The nanobody in this post covers a mostly helical face of a gammaproteobacterial Stress responsive A/B Barrel Domain, with acidic side chains at one end and a largely hydrophobic stretch beyond. All the complexes are modeled, and every outcome is a prediction rather than a measurement.

Target: MMKHIVLLQFKESLTAQEIKEAFILLEGLGKTIPQIKSFKCGKYDSNEGMNHGFEYGFEIEFDNAEDRDIYLFHPDHVAVAGKVIPLLKNGTDSLMAFDYDPTKGL

Starting nanobody: QVQLQESGGGLVQAGGSLRLSCAASGNISSITREGWYRQAPGKEREFVAGITRSGRLVYADSVKGRFTISRDNAKNTVYLQMNSLKPEDTAVYYCAVIILEKGGGSGLYFYWGQGTQVTVSS

Predicted starting complex, target first:
């Protein structure tokens, strides 16, 4: 199993609707990329305040690292990423990706 | 800008082999991923094989075990060795790179080669 976690910090000028449309595009990848086993997303919801400006995130599950890499090479993923990255406050500095296999531990 | 020059396509009988080459020039330092894609008539372009900047090799299931991707860093050239070719492998093969552009207008972009025809006869 491979978890692909992405945290995003959008430009302050974006409306809630524009952010929602970006996540609709991301979720839509599951219709054309069979390696995507699960897609979930949401807004930061903690009083702890330790999110460093990353107020949104999504999570994709893959069966393995190879399927995750096929997703990264997929033309639809690249197209959606090309639409989402320009919406971020500081380009890829406002995107944090963290991938790991939760069945392996440390 | 990145320029891609493909070569190596052609006509081959089923069971045969071909080797495709893709030479990259221009602003190659921003390339994050390099790969081969193919498009048969009336079908969508599909991923075939790829190599990441770190050297990880990735294959579509339909070609795994038959195709091998490799990179010559000195020549900035990516190769696709295609063995045990089947009529179903007939397509235009495109070299592509995925570029990460940094800065205020940063984004992730494909740059595509012009394509090379591979035809596998039965």
């Amino acid at each position: 199993m491979m978890k692909h976690i992405v945290l995003l910090q959008f430009k302050e000028s974006l409306t809630a609707q524009e952010i929602k449309e970006a996540f609709i595009l991301l979720e839509g990848l599951g219709k054309t990329i069979p390696q995507i086993k699960s897609f979930k997303c949401g807004k930061y919801d903690s009083n702890e305040g330790m999110n460093h400006g990353f107020e949104y995130g999504f999570e994709i599950e893959f069966d393995n690292a190879e399927d995750r890499d096929i997703y990264l090479f997929h033309p639809d993923h690249v197209a959606v990423a090309g639409k989402v990255i320009p919406l971020l406050k500081n380009g890829t500095d406002s995107l944090m990706a963290f991938d790991y296999d939760p069945t392996k531990g440390l | 800008q990145v320029q891609l020059q493909e070569s190596g396509g052609g006509l081959v009988q089923a069971g045969g082999s071909l080797r495709l080459s893709c030479a990259a020039s221009g602003n190659i330092s921003s390339i994050t991923r390099e790969g081969w894609y193919r498009q048969a008539p009336g079908k969508e372009r599909e991923f075939v094989a790829g190599i990441t900047r770190s050297g990880r090799l990735v294959y579509a299931d339909s070609v795994k075990g038959r195709f091998t991707i490799s990179r010559d860093n000195a020549k900035n050239t990516v190769y696709l060795q295609m063995n045990s070719l089947k009529p179903e492998d007939t397509a235009v093969y495109y070299c592509a790179v995925i570029i990460l552009e940094k800065g205020g207008g940063s984004g992730l972009y494909f740059y595509w080669g012009q394509g090379t025809q591979v035809t596998v006869s039965s």

Numbering is sequential along each chain, not an antibody scheme. Every residue named here from 66 to 93 is the target's, and all others are the binder's. At the start, Arg33, Phe47, Thr52, Val58 and Ile98 surround the target's Phe73. Arg56 and Lys64 form salt bridges with Asp69 and Glu66, while CDR3 reaches across Val78 to Thr92.

In the mutant with Arg33Tyr, Tyr59Lys, Leu100Ser and Gly107Met, the binder's predicted hold is far weaker. No reliable pose emerges. Arg33's hydrogen bond to the Leu72 backbone and Leu100's contact with Thr92 are both at stake, but no single mutation can be blamed.

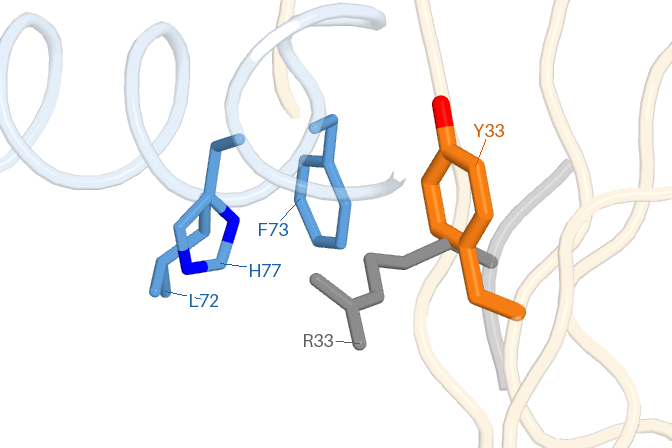
Arg33Tyr beside Leu72, Phe73 and His77, with the old side chain gray, the new one orange and the target's residues blue. In every panel, a dashed line is a polar contact in that particular model; the text counts only contacts that most of the models share.

Carrying Val58Tyr, Leu100Thr, Ser106Asp and Leu108His, the nanobody is predicted to bind more weakly than the starting design. In CDR2, Tyr58 hydrogen-bonds to Asp69 but gives up Ile70. In CDR3, Thr100 only grazes Thr92, His108 leaves Val78 and Ala81, and the pose shifts. Polar replacements may suit these greasy contacts poorly.

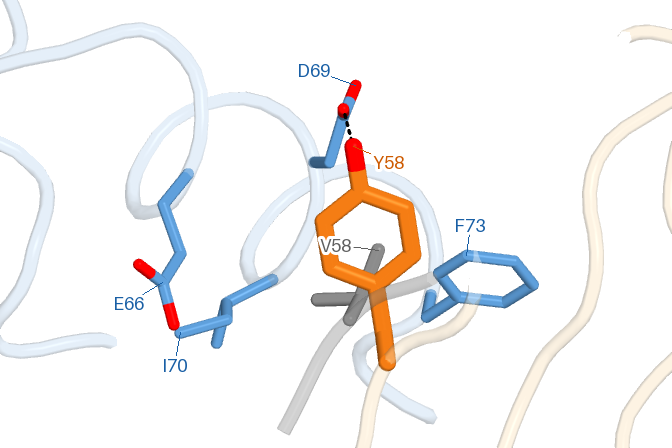
Val58Tyr with the target's Glu66, Asp69, Ile70 and Phe73.

Per the model, binding after Ile98Leu moves neither up nor down. Isoleucine at this CDR3 position rests against Phe73 and Val78, whereas leucine merely brushes Val78, and Arg33 loses its hydrogen bond. The contacts don't explain why this costs so little. Ile98 stays.

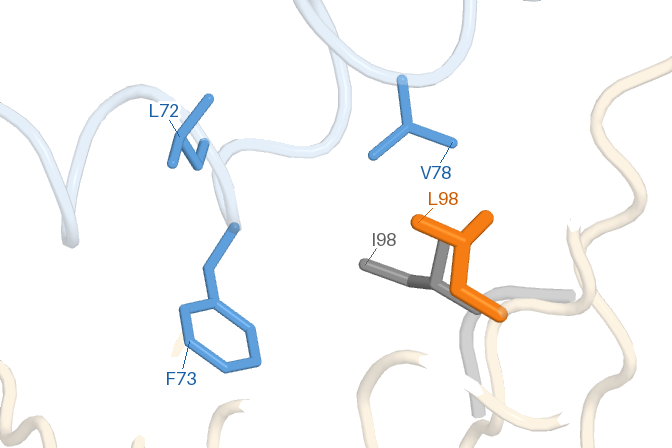
Ile98Leu near the target's Leu72, Phe73 and Val78.

It would seem that Gly107Thr leaves predicted affinity higher. Glycine in CDR3 hardly reaches Ile85, but threonine hydrogen-bonds to the Gly82 backbone. That bond, or a stiffer loop, may explain the gain. This becomes the best design so far.

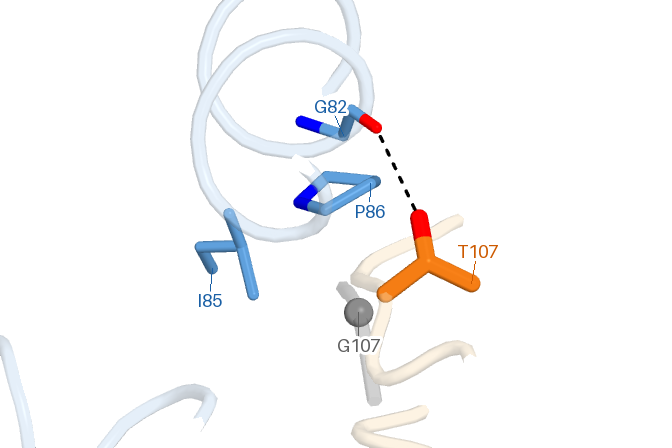
Gly107Thr by the target's Gly82, Ile85 and Pro86.

With Phe110Val included, the binder is expected to underperform the best design so far. The CDR3 phenylalanine spans Pro75 and Val78, while valine reaches only Val78, and Ile98, Thr107 and Leu108 lose contacts too. Valine is probably too short here.

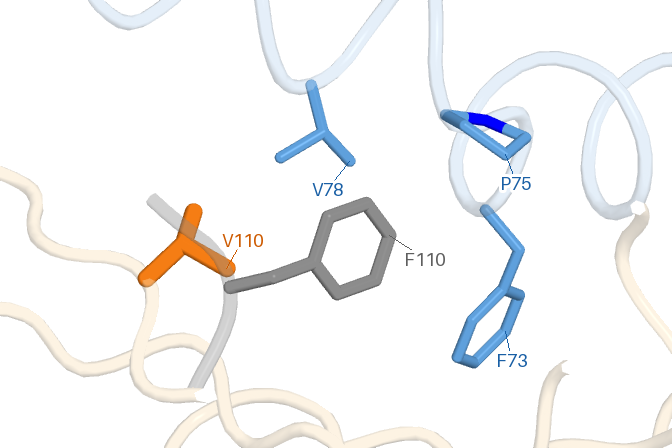
Phe110Val against the target's Phe73, Pro75 and Val78.

Owing to Gly50Ile, Val58Ser, Tyr59Lys and Ser106Asp together, the modeled complex weakens. Ile50 meets Phe73, and Asp106 hydrogen-bonds to Thr92. However, Ser58 trades valine's packing against Ile70 and Phe73 for a hydrogen bond to Asp69, and Arg33 and Thr107 lose their bonds. The new polar contacts apparently don't cover the losses.

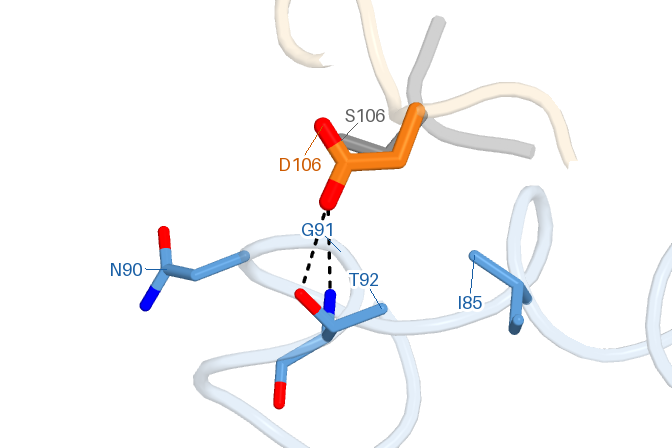
Ser106Asp among the target's Ile85, Asn90, Gly91 and Thr92.

With Arg33Lys, Gly50Arg, Val58Ile and Ile98Met, the computed hold is much weaker, and the model finds no convincing pose. All four positions border Phe73. Crowding from an arginine in place of glycine is one plausible cause.

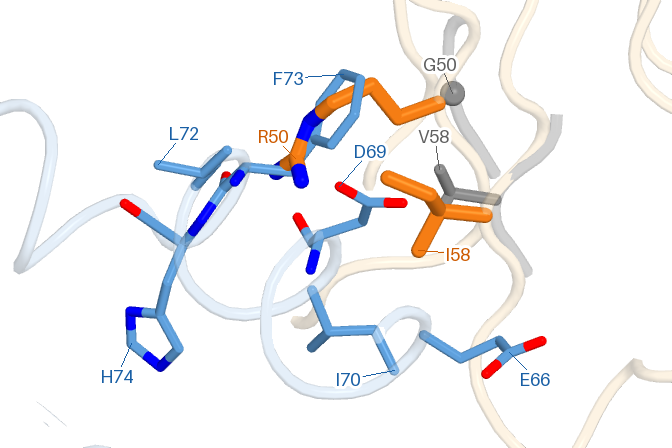
Val58Ile and Gly50Arg laid onto the earlier design's pose, near Glu66, Asp69, Ile70, Leu72, Phe73 and His74.

Carrying Gly50Ser, Arg56Lys, Ile98Leu and Ser106Pro, the nanobody is a far weaker binder in prediction, again without a dependable pose. Leu98 was tolerated alone, so suspicion falls on the rest or on the combination. Lysine may alter the Asp69 salt bridge, and proline may bend CDR3.

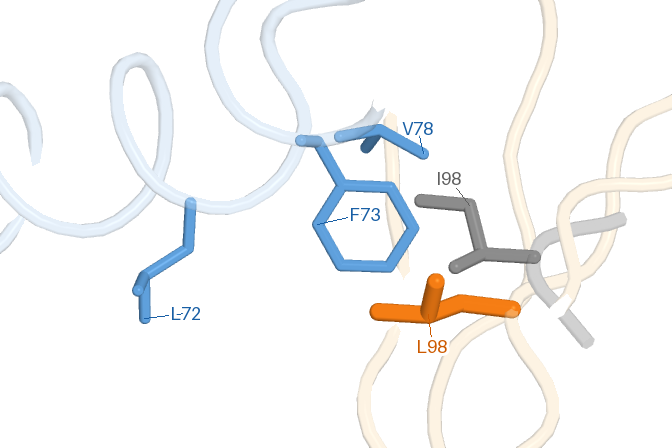
Ile98Leu with the target's Leu72, Phe73 and Val78.

In the model, binding after Arg33Phe moves sharply downward. The ring still lies against Phe73, but it cannot donate this CDR1 arginine's hydrogen bond to Leu72. Val58 also loses Ile70, and Thr107 loses Gly82, suggesting that a rigid ring here disturbs the wider fit.

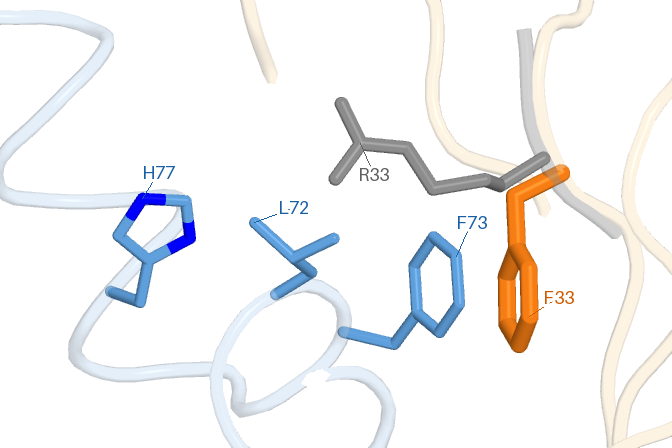
Arg33Phe beside the target's Leu72, Phe73 and His77.

Together, Arg33His, Thr52Arg, Ile98Leu and Tyr109Gly appear to leave predicted affinity far lower. His33 keeps Phe73 but lacks the Leu72 bond, and Leu98 and Gly109 make no lasting contact. Arg52 gains a salt bridge to Asp69, though nearby Arg68 probably repels it.

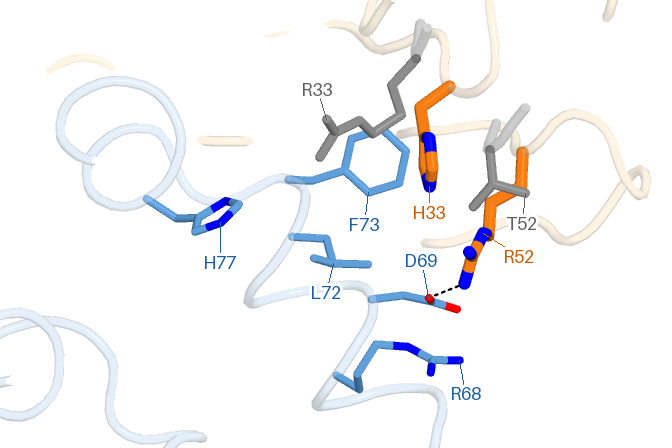
Thr52Arg and Arg33His near the target's Arg68, Asp69, Leu72, Phe73 and His77.

With Arg33Lys, Thr52Ser, Tyr59Lys and Ser106Ile, the binder should track the best design so far closely, by the model's estimate. Lys33 lacks the hydrogen bond but lies along Leu72 and Phe73, so a long, flexible chain may be enough there. Ser52 largely lets go of Phe73, while Ile106 settles against Ile85 and Gly91. Gains and losses may cancel, and none of the four is kept.

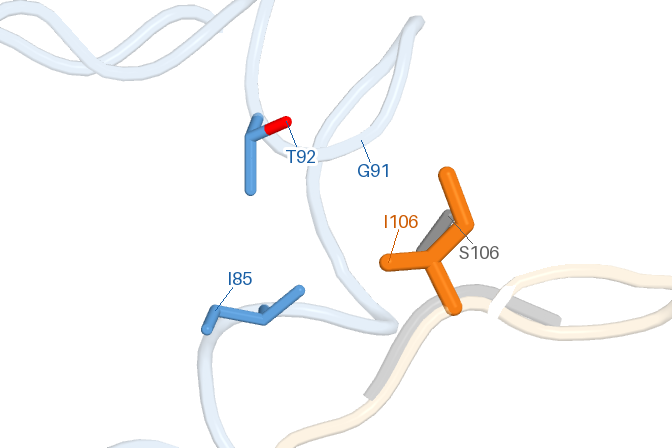
Ser106Ile by the target's Ile85, Gly91 and Thr92.

Thr52Gln, Arg53Lys, Lys102Leu and Phe110Met jointly strengthen the modeled complex. Gln52 keeps Phe73 and adds a hydrogen bond to Asp69 without bringing a charge near Arg68. Met110 spans Pro75 and Val78 as phenylalanine did, and framework Trp112 joins in at Pro75. Lys53 and Leu102 make little or no contact. The credit can't be divided, and all four carry forward.

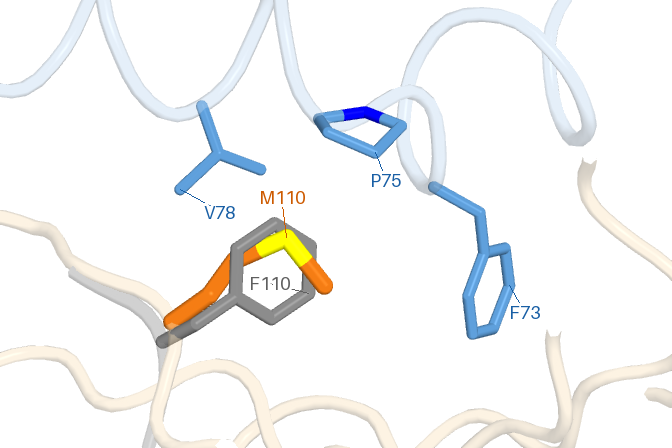
Phe110Met against the target's Phe73, Pro75 and Val78.

In the mutant with Thr32Ile, Glu34Thr, Leu57Ile and Ser106Val, the predicted hold is stronger. Val106 nestles against Ile85 and Gly91, which serine only skimmed, while the other three remain peripheral. Arg33, Val58 and Leu108 each extend their packing, although Gln52 loses its hydrogen bond. Better hydrophobic coverage is a plausible explanation, and this is now the best design so far.

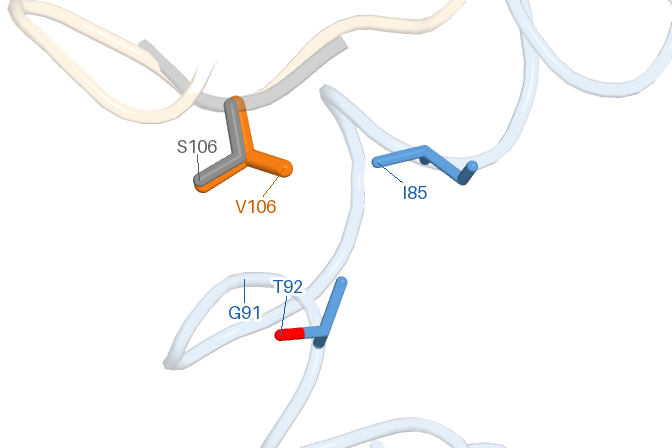
Ser106Val with the target's Ile85, Gly91 and Thr92.

Carrying Ile51Tyr, Gln52Met, Val58Lys and Val106Ser, the nanobody is expected to be a much weaker binder. Met52 retains Phe73, and Tyr51 stays marginal. Lys58 pairs with Asp69 but sits near Arg68 and abandons Ile70 and Phe73, while Ser106 gives up its packing at Ile85 and Gly91. Losing both valines' contacts probably outweighs the salt bridge.

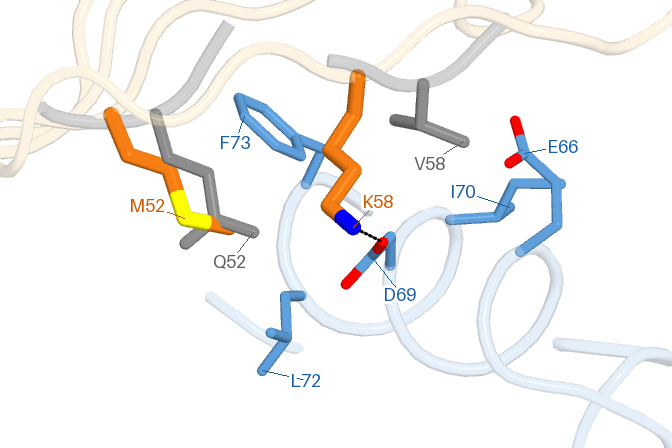
Val58Lys and Gln52Met near the target's Glu66, Asp69, Ile70, Leu72 and Phe73.

Modeled binding after Arg33Asp, Val58Asp, Val106Tyr and Thr107Lys drops steeply, with no credible pose. Asp58 would face the acidic Glu66 and Asp69, and Asp33 cannot replace arginine's reach or hydrogen bond. Both are plausible causes, as is the added bulk in CDR3.

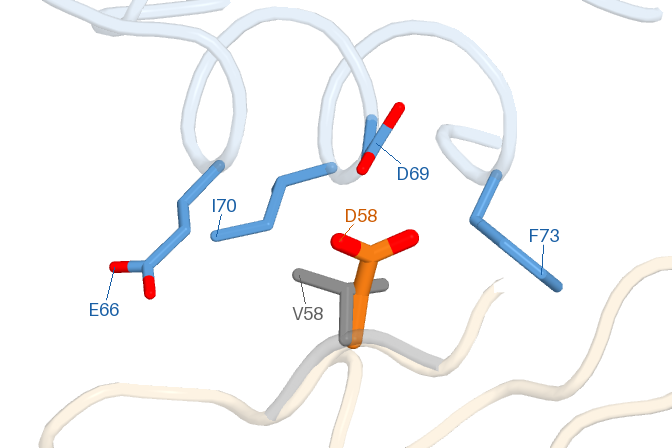
Val58Asp laid onto the earlier design's pose, beside Glu66, Asp69, Ile70 and Phe73.

Val58Phe seems to leave computed affinity far lower. Valine fits among Glu66, Asp69, Ile70 and Phe73, whereas phenylalanine keeps only Asp69 and Phe73. Since both side chains are hydrophobic, size and shape are the likely problem.

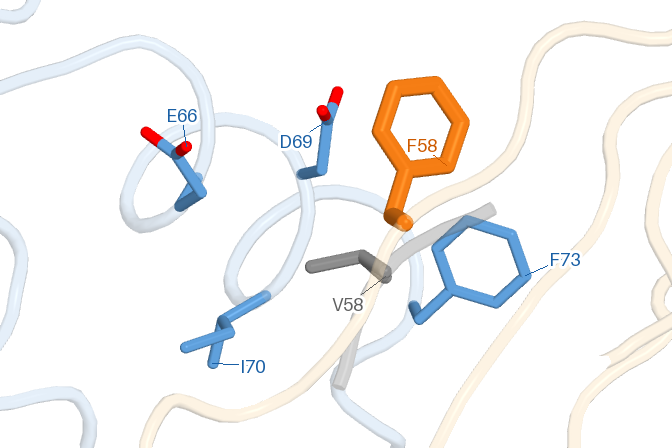
Val58Phe among the target's Glu66, Asp69, Ile70 and Phe73.

When Gly50Val, Gln52Arg, Tyr59Met and Thr107Ser are included, the binder is predicted to trail the best design so far. Val50 gains Phe73, but Val58 loses it, perhaps through crowding. Arg52 also leaves Phe73, again sitting between attractive Asp69 and repulsive Arg68. Met59 and Ser107 lose their predecessors' faint contacts.

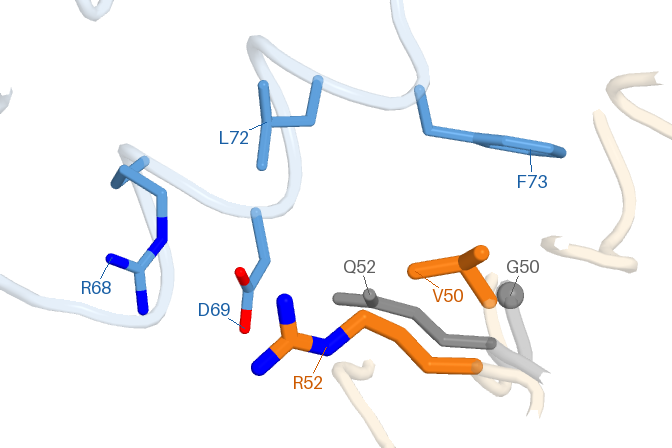
Gln52Arg and Gly50Val near the target's Arg68, Asp69, Leu72 and Phe73.

With Gly35Ile, Ile98Asp, Leu102Phe and Tyr109Ser, the modeled complex weakens greatly and has no trustworthy pose. Asp98 would put a charge where isoleucine meets Phe73 and Val78, and Ile35 adds bulk near Phe73. Either could be costly.

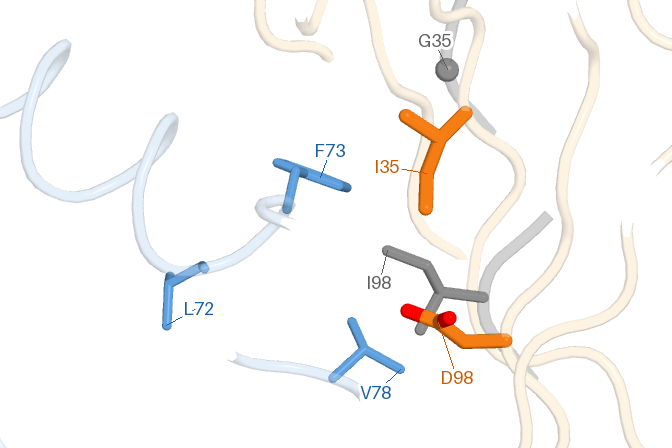
Ile98Asp and Gly35Ile near the target's Leu72, Phe73 and Val78.

The best design overall combines Gly107Thr with Thr52Gln, Arg53Lys, Lys102Leu and Phe110Met, followed by Thr32Ile, Glu34Thr, Leu57Ile and Ser106Val. It is predicted to bind far better than the start, with a confidently modeled interface.

Final nanobody: QVQLQESGGGLVQAGGSLRLSCAASGNISSIIRTGWYRQAPGKEREFVAGIQKSGRIVYADSVKGRFTISRDNAKNTVYLQMNSLKPEDTAVYYCAVIILELGGGVTLYMYWGQGTQVTVSS

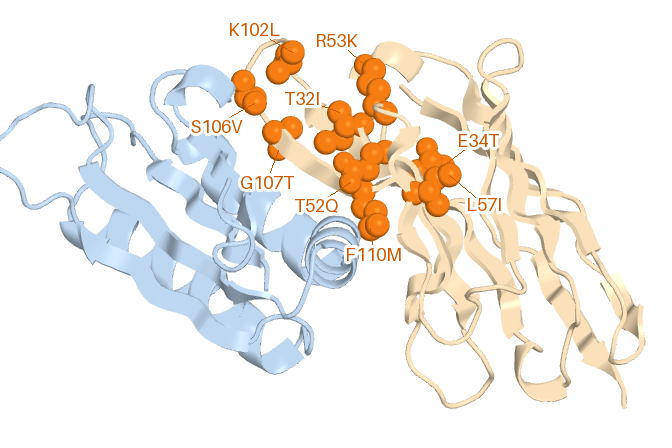
The final complex, with the target pale blue, the binder pale orange and side chains that differ from the start as orange spheres.

For this target, the predictions favor a snug, mostly hydrophobic collar around Phe73. That means compact Val58, aliphatic Ile98, aromatic Phe47 and a long, flexible Arg33 that also reaches Leu72, with Tyr37 hydrogen-bonding to the Phe73 backbone. An uncharged residue such as glutamine suits position 52, while Arg56 and Lys64 pair with the target's Asp69 and Glu66.

Farther along, the predictions favor methionine or phenylalanine at 110 to span Pro75 and Val78, with Leu108 and Val106 covering Ile85 and Leu100 against Thr92. Threonine beats glycine at 107, although its hydrogen bond is absent from the final model.

The clearest things to avoid are phenylalanine at 33 or 58 and valine at 110, each unfavorable on its own. Evidence from combined mutations also argues against replacing Gly50, placing arginine at 52, or trading hydrophobic packing for a hydrogen bond or salt bridge.